The target is an HK97 gp10 family phage protein from Caulobacteraceae.

Target sequence: MAKVTLYDGVLARIAADAGERGLRGALGKAETILKEDILRRPGSGKIYGKHQASAPGEPPAPDTNNLRSNTNADPNIREEGDDLVGRVVANAGYAEALEKGTERMAPRPFLGLLATDHTDDLRQAFIEGARD

Starting minibinder sequence: QSSLEKGLEKFYEKSWKDVFVGLGKNLSEFEIRNRRFLKRNAKLLKKVVENRVKEIREKYGDTKEMVEVLRSELGKYPKVEQ

Folding the sequences together gives this model.
């Protein structure tokens, strides 16, 4: 009689690898959407010379590449308790102020738009990555 | 499409259902968090594999063909001994 043994440790590793690939797929898609769409949208606000700034509620209009070039997916998928976590980091000192605004500046959200406008794209990329 | 492939697709889809996306505690970060993944998804995967093993055993019985099919479809999951 043939014996079939499933090793819980092997299954846990295979599941974790699929989850990591899924998160990498979703993070890559998030970074691409930010760099190629959200942070390339022309502003519709005030014009300062050749530059048109974003209006309140729009993402920051392109002017230099500083924000866009410093907004990158963290290559490390992290275990936090029972969770797997990936992050896209906007490594510019003013990024938080843009996202939430200040007393003197209305918000210019960009990271948050991924959650409000692009969740289906992230889902599809997650599933494709996990499947690979 | 085999029942294994269908089960794996459901496993991937269920993995997404527990995913949170949004701003992190640091508002300069966007977070994708697969909640309770490390405890739940090994169990979900095990169910998928166990179901396919059961189907193959029912179809082929306790035969050499069963062993060959198990190794071919599920080689990285079960250890099969005769």
């Amino acid at each position: 009689m043939a014996k079939v043994t499933l090793y819980d440790g092997v299954l846990a590793r295979i599941a974790a690898d699929a989850g990591e690939r899924g998160l990498r797929g979703a993070l890559g898609k998030a970074e691409t959407i930010l760099k190629e769409d959200i942070l390339r949208r022309p502003g519709s606000g005030k014009i300062y010379g050749k530059h048109q700034a974003s209006a309140p509620g729009e993402p920051p209009a392109p002017d230099t590449n500083n924000l866009r070039s410093n907004t990158n997916a963290d290559p490390n998928i992290r275990e936090e308790g029972d969770d797997l976590v990936g992050r896209v980091v906007a490594n510019a000192g003013y990024a938080e102020a843009l996202e939430k605004g200040t007393e003197r500046m209305a918000p210019r959200p960009f990271l948050g738009l991924l959650a409000t406008d692009h969740t289906d794209d992230l889902r599809q990329a997650f599933i494709e990555g996990a499947r690979d | 499409q085999s029942s294994l492939e269908k089960g794996l697709e459901k496993f991937y889809e269920k993995s997404w259902k527990d995913v949170f996306v949004g701003l992190g505690k640091n508002l300069s970060e966007f977070e994708i968090r697969n909640r309770r993944f490390l405890k739940r998804n090994a169990k979900l995967l095990k169910k998928v594999v166990e179901n396919r093993v059961k189907e193959i055993r029912e179809k082929y019985g306790d035969t050499k063909e069963m062993v060959e099919v198990l190794r071919s479809e599920l080689g990285k999951y079960p250890k099969v001994e005769q």

Every structure and binding outcome here is a computed prediction, with no laboratory measurement behind it.

## Step 1: F37W and L38H

Binder loop residue Phe37 rests on target Ala15, Ala16, Gly19 and Leu84, while Leu38 touches target Glu79, Asp82 and Leu84. Is binding impaired by F37W with L38H, relative to the template (the best design so far)?

Prediction: No, it's preserved, and the template stays. Trp37 meets target Ala16, Asp83 and Leu84, while His38 has no steady contact. Both lose backbone hydrogen bonds to target Asp82, so this loop seems adaptable.

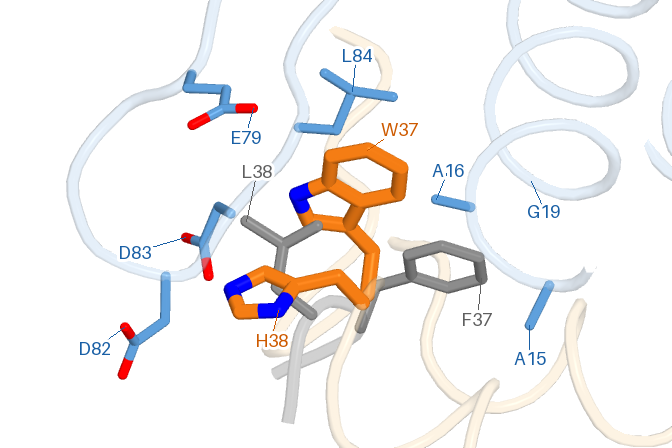
F37W and L38H near target Ala16, Asp82 and Leu84, with old side chains gray, new ones orange and target residues blue. These views use one predicted model apiece and draw its polar contacts as dashes; only those that persist from model to model count as bonds in the text.

## Step 2: E50F and D62S

Binder Glu50, in helix 2, touches target Leu6. Loop residue Asp62 touches target Met1 and hydrogen-bonds to the Ala2 backbone. Do E50F and D62S weaken binding?

Prediction: Yes, they do. Neither new residue keeps a steady contact, and binder Pro78 leaves target Val4. The hold on the target's N-terminus may loosen, though neither substitution can be singled out.

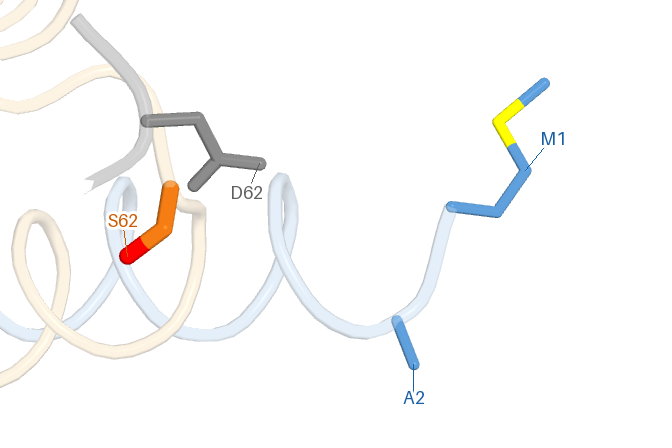
D62S beside target Met1 and Ala2.

## Step 3: L45F and K76L

Binder Leu45, in helix 2, lies against target Leu11, Ile14 and Ala15. Lys76, in helix 3, grazes target Val10 and Ile14. Is it true that L45F with K76L would leave binding unaffected?

Prediction: No, binding would drop. Phe45 keeps the same partners and Leu76 reaches target Leu6, but binder Arg57, Tyr77 and Pro78 lose contacts. Either substitution could be disturbing the neighboring packing.

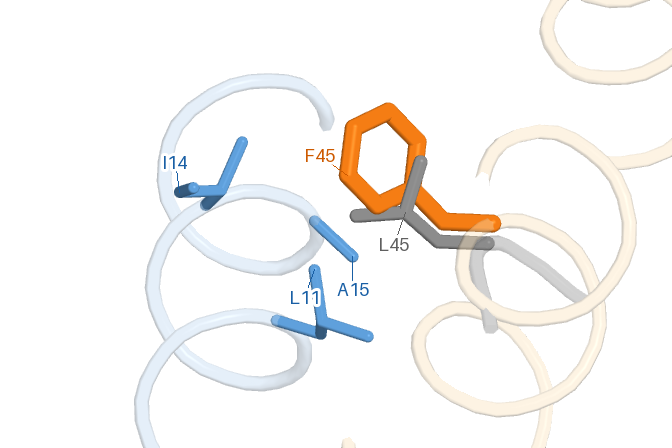
L45F against target Leu11, Ile14 and Ala15.

## Step 4: I32S and V80Q

Binder Ile32, in strand 2, nestles against target Leu23, Ala26 and Leu27. Val80, in strand 3, brushes target Lys3 and Val4. Might the I32S/V80Q variant be expected to bind more poorly?

Prediction: Yes, much poorer binding is expected. Ser32 retains the backbone hydrogen bond to target Gly86 but none of the packing, while Gln80 touches target Val4. Uncovering a hydrophobic patch is the likelier cause, though the two effects are not separated.

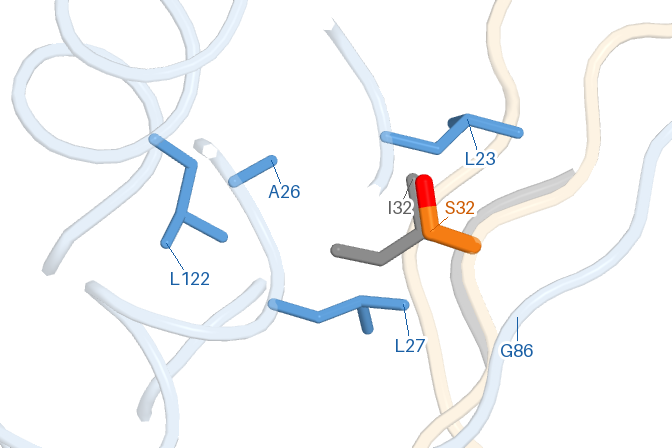
I32S near target Leu23, Ala26, Leu27 and Gly86.

## Step 5: E29P

Binder Glu29, in strand 2, forms a salt bridge with target Arg87 and touches Val89. Would the E29P variant be preferred over the template for engaging the target?

Prediction: No, the template binds far better. Pro29 keeps only the Val89 contact, and binder helix 1 rearranges its contacts. The missing salt bridge probably matters, and proline, lacking a backbone NH, also suits strands poorly.

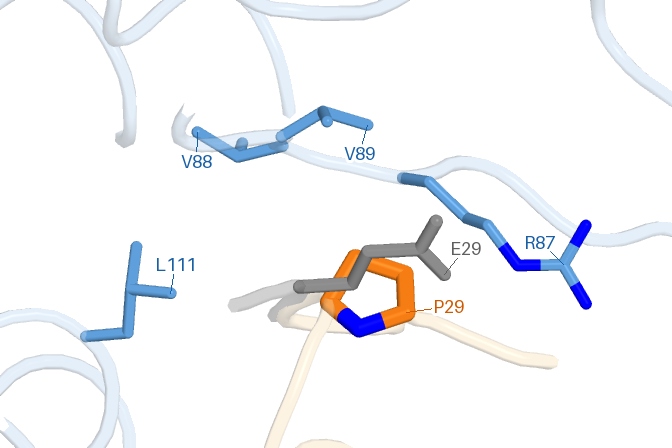
E29P beside target Arg87 and Val89.

## Step 6: L45W

Binder Leu45 covers Leu11, Ile14 and Ala15 on a target helix. How does L45W look for binding?

Prediction: Poor; binding deteriorates sharply. Trp45 loses target Leu11, and binder Phe11 and Ser15 lose contacts too. The large ring probably fits this site badly, in line with the earlier phenylalanine variant.

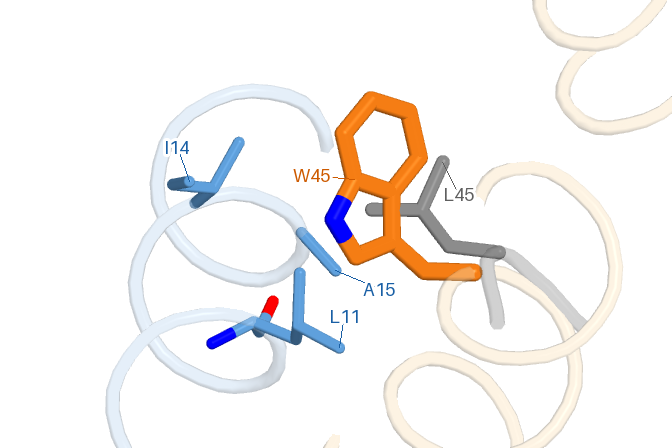
L45W against target Leu11, Ile14 and Ala15.

## Step 7: G22V

Binder Gly22, in strand 1, only skims target Ala115. Is binding impaired by G22V?

Prediction: Yes, severely. Val22 makes no steady contact, and the contacts do not explain the drop. The binder may need glycine's small size or backbone freedom here.

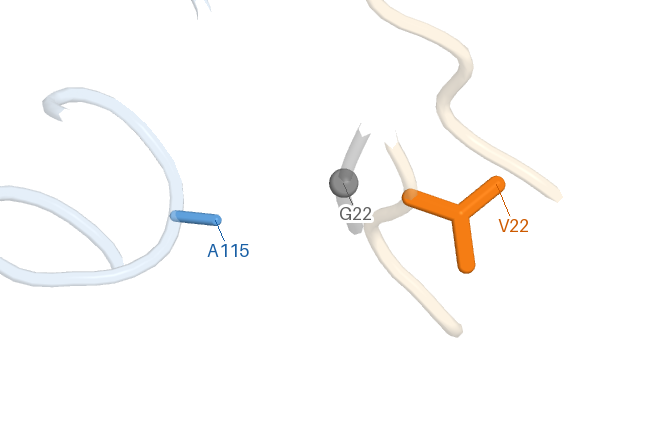
G22V near target Ala115.

## Step 8: E13L and E29V

Binder Glu13, in helix 1, lightly touches target Arg123 and Ile127, while Glu29 pairs with target Arg87. Do E13L and E29V weaken binding?

Prediction: Yes, greatly. Leu13 meets target Ile127 and Val29 meets Arg87 and Val89, but the salt bridge is gone. Valine suits strands, so the lost charge is a plausible cause shared with E29P, although E13L may contribute.

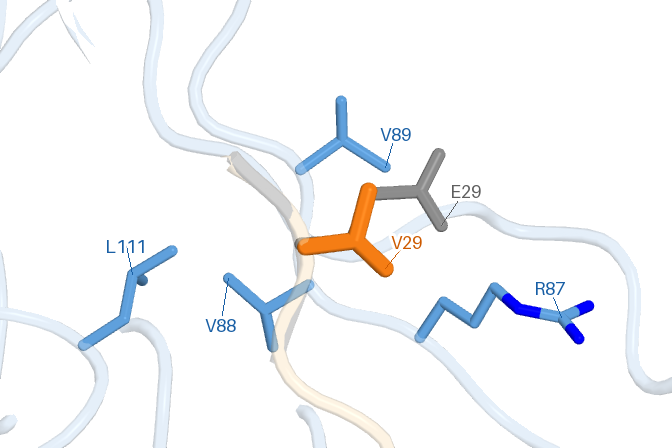
E29V beside target Arg87 and Val89.

## Step 9: R33N

Binder Arg33, in strand 2, forms salt bridges with target Glu80 and Asp83 and touches Val85, but sits near the like-charged target Arg87. Is it true that R33N would leave binding unaffected?

Prediction: No, binding would fall. Asn33 still touches target Asp83 and Val85 but cannot form salt bridges. Their loss apparently outweighs any relief from repulsion.

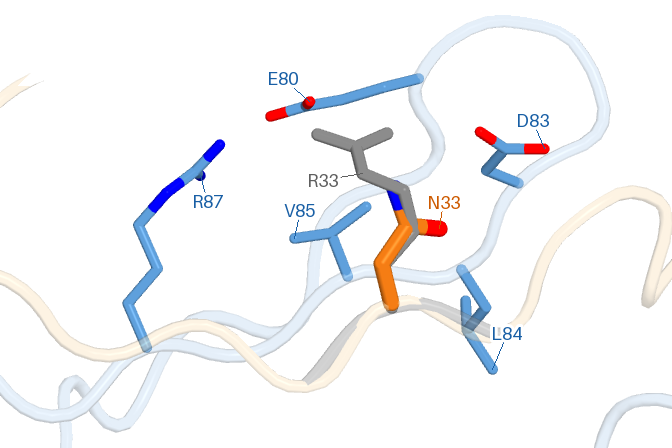
R33N among target Glu80, Asp83, Val85 and Arg87.

## Step 10: W16L

Binder Trp16, in helix 1, lies across target Leu122, Arg123 and Phe126. Might the W16L variant be expected to bind more poorly?

Prediction: Yes, much more poorly. Leu16 touches target Arg123 and Ile127 but misses Leu122 and Phe126, and binder Glu9 loses its salt bridge with target Arg131. Leucine seems too small to replace the broad indole ring.

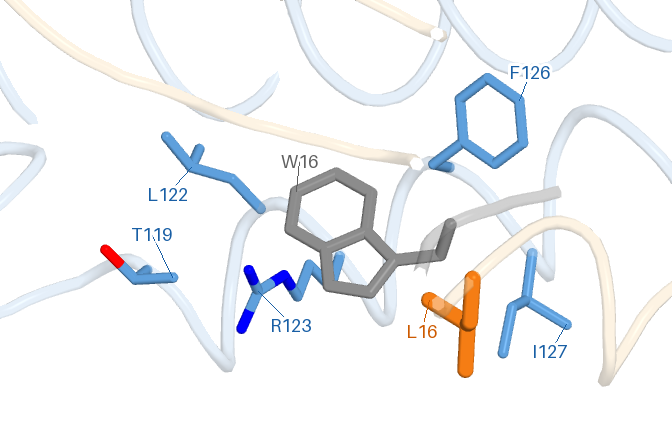
W16L near target Leu122, Arg123, Phe126 and Ile127.

## Step 11: W16Y and L38N

Binder Trp16 reaches target Leu122, Arg123 and Phe126, and Leu38 contacts target Glu79, Asp82 and Leu84. Would the W16Y/L38N variant be preferred over the template?

Prediction: No, the template binds far better. Asn38 has no steady contact. Tyr16 hydrogen-bonds to target Asp120 and touches Arg123 and Ile127, yet misses Leu122 and Phe126, as leucine does. That recurring loss makes W16Y the likelier cause.

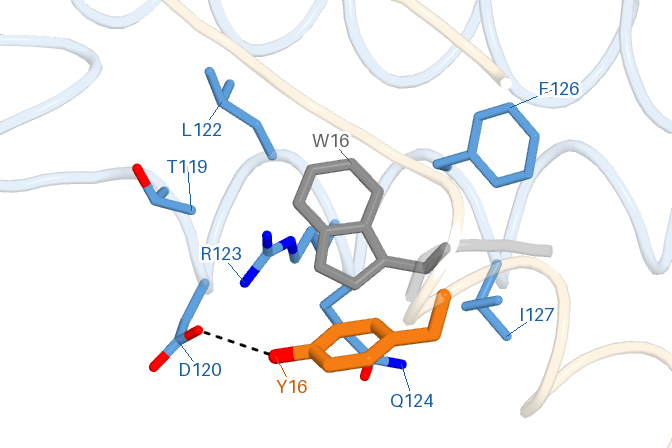
W16Y near target Asp120, Leu122, Arg123 and Phe126.

## Step 12: F37Y

Binder Phe37 sits against target Ala15, Ala16, Gly19 and Leu84. How does F37Y look for binding?

Prediction: Unremarkable, with binding about unchanged, so the template stays. Tyr37 touches target Ala16, Asp83 and Leu84 and gains a hydrogen bond to Glu79. That gain may merely offset leaving Ala15 and Gly19.

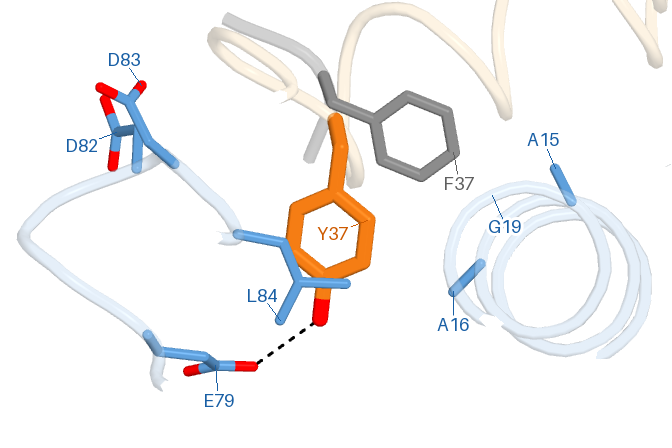
F37Y near target Ala16, Glu79, Asp83 and Leu84.

## Step 13: E9K and V49A

Binder Glu9, in helix 1, forms a salt bridge with target Arg131. Val49, in helix 2, rests on target Leu6. Is binding impaired by E9K with V49A?

Prediction: Yes, impaired. Lys9 has no steady partner, and Ala49 only grazes target Leu11. The reversed charge, the reduced hydrophobic surface or both could be responsible.

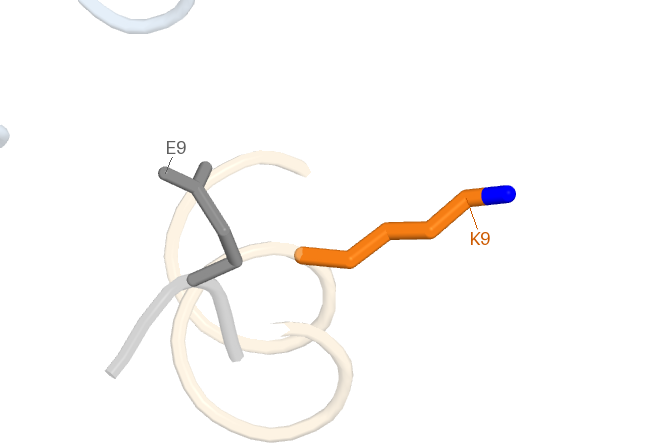
E9K, with the old binder laid onto the new pose and no target residue near enough to draw.

## Step 14: K79F

Binder Lys79, in strand 3, makes a backbone hydrogen bond with target Thr5 and leans on Tyr7. Does K79F weaken binding?

Prediction: Yes, it does. Phe79 touches target Val10, Leu11 and Ile14, but its backbone now pairs with Tyr7, while binder Glu81 pairs with target Thr5. The ring seems to pull the strand into a less favorable alignment.

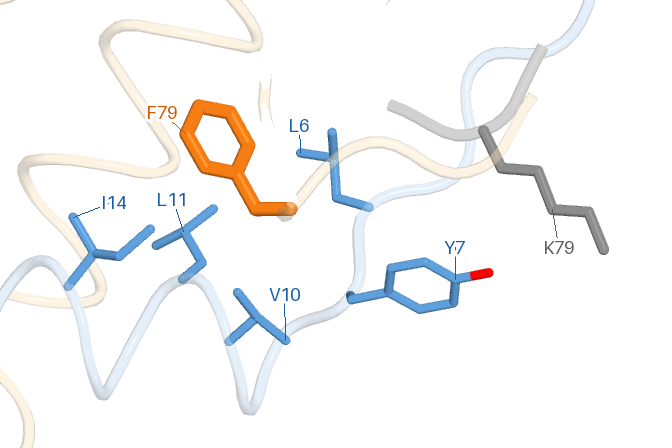
K79F near target Tyr7, Val10, Leu11 and Ile14, with the old binder laid onto the new pose.

## Step 15: D62L

Binder Asp62 touches target Met1 and hydrogen-bonds to the Ala2 backbone. Is it true that D62L would leave binding unaffected?

Prediction: Yes, essentially unaffected, and the template stays. Leu62 makes no steady contact, and binder helix 2 loses some packing while Glu50 gains a hydrogen bond to target Tyr7. Asp62 seems dispensable, which casts more suspicion on E50F in step 2.

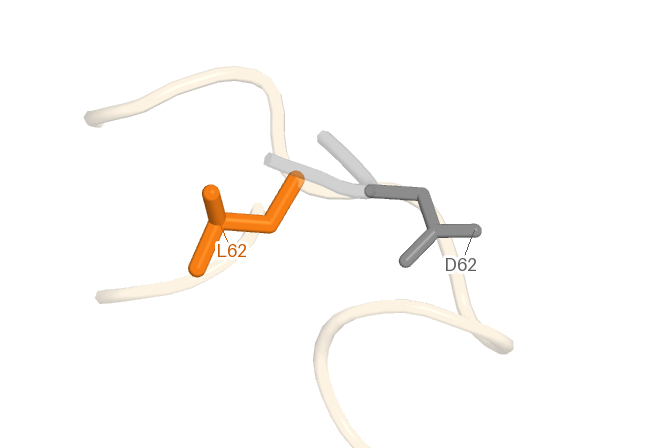
D62L, with the old binder laid onto the new pose and no target residue near enough to draw.

## Step 16: K46L

Binder Lys46, in helix 2, runs along target Leu6 and Leu11 and forms a salt bridge with Asp8. Might the K46L variant be expected to bind more poorly?

Prediction: Yes, poorer binding is expected. Leu46 keeps both hydrophobic contacts but loses the salt bridge. Lysine probably suits this site because it combines a hydrocarbon stem with a charged tip.

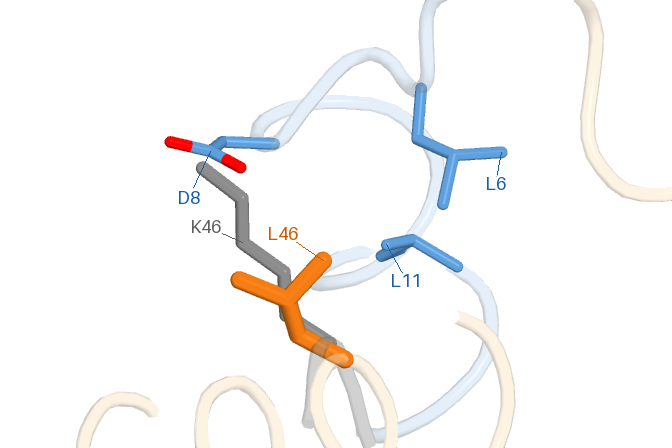
K46L beside target Leu6, Asp8 and Leu11.

## Step 17: S15L

Binder Ser15, in helix 1, touches target Phe126. Would the S15L variant be preferred over the template?

Prediction: Yes, it binds better and becomes the template. Leu15 keeps target Phe126 and also reaches Ala18. It likely fills a hydrophobic gap that the small, polar serine leaves open, and leucine also favors helices.

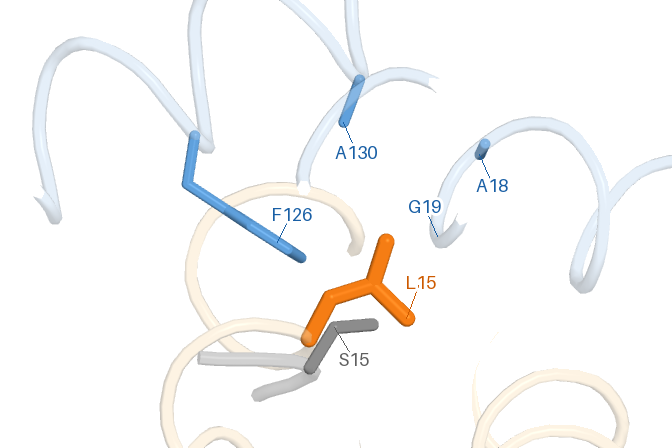
S15L near target Ala18 and Phe126.

## Step 18: F37L and L45K

In the new template, binder Phe37 touches target Ala16, Glu79, Asp83 and Leu84, while Leu45 covers target Leu11, Ile14 and Ala15. How does F37L with L45K look for binding?

Prediction: Poor; binding deteriorates badly. Leu37 packs against only Leu84, and Lys45 loses Ile14. Placing a charge on a hydrophobic patch is probably costly, but removing the ring at position 37 may also count.

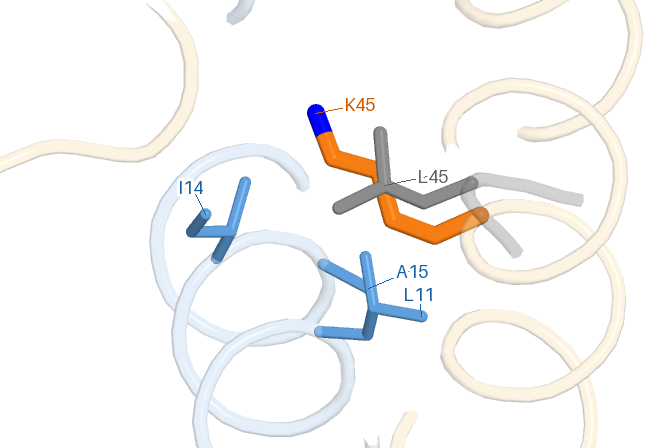
L45K against target Leu11, Ile14 and Ala15.

## Step 19: L38R and P78M

Binder Leu38 now only brushes target Ala16, while Pro78, in strand 3, touches target Leu6. Is binding impaired by L38R with P78M?

Prediction: Not at all; it's enhanced, and both substitutions are kept. Met78 spans target Val4 and Leu6, while Arg38 has no steady contact. Methionine's longer reach may help, as may arginine's charge near an acidic target loop, but neither is tested alone.

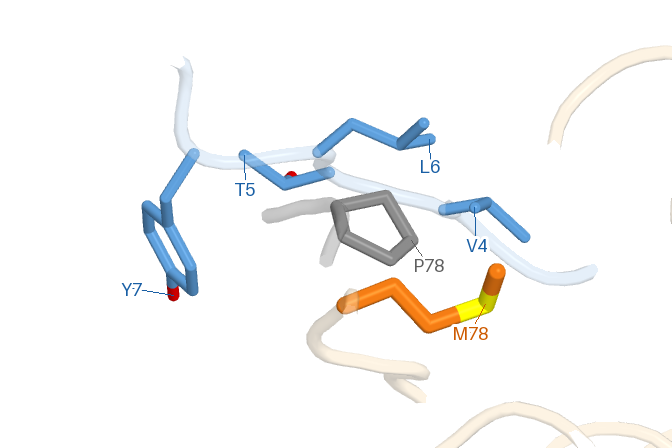
P78M beside target Val4 and Leu6.

## What this target wants

The best design carries S15L, L38R and P78M. It is predicted to bind far better than the starting design, with a confidently modelled interface.

Final binder sequence: QSSLEKGLEKFYEKLWKDVFVGLGKNLSEFEIRNRRFRKRNAKLLKKVVENRVKEIREKYGDTKEMVEVLRSELGKYMKVEQ

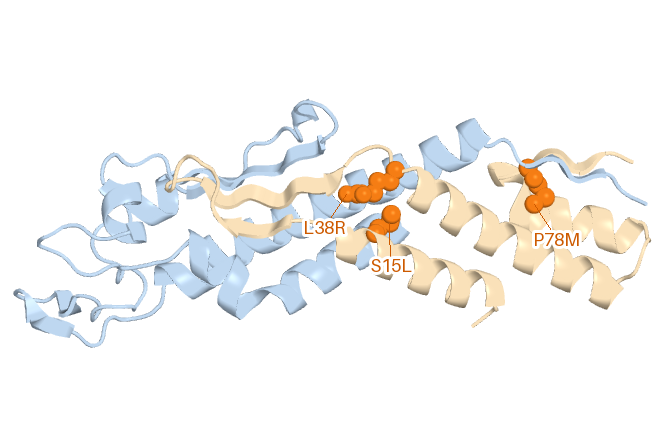
The final complex, with the target pale blue, the binder pale orange and side chains that differ from the start as orange spheres.

The predictions favor closely fitted hydrophobic side chains. These include binder Trp16 against target Leu122 and Phe126, Leu15 between target Ala18 and Phe126, and Leu45 on target Leu11, Ile14 and Ala15. Binder Ile32 and the untested Phe30 cover further hydrophobic surface while pairing with a target strand, and Met78 covers target Val4 and Leu6.

They also favor complementary charges: binder Glu29 with target Arg87, binder Arg33 with target Glu80 and Asp83, binder Lys46 with target Asp8, and possibly binder Glu9 with target Arg131. Binder position 37 accepts other aromatic rings, and positions 38 and 62 appear fairly tolerant.

The models argue against removing those salt bridges, shrinking binder residues 16 or 32, putting bulk or charge at 45, replacing Gly22 with valine, or placing phenylalanine at 79, where it shifts the strand pairing.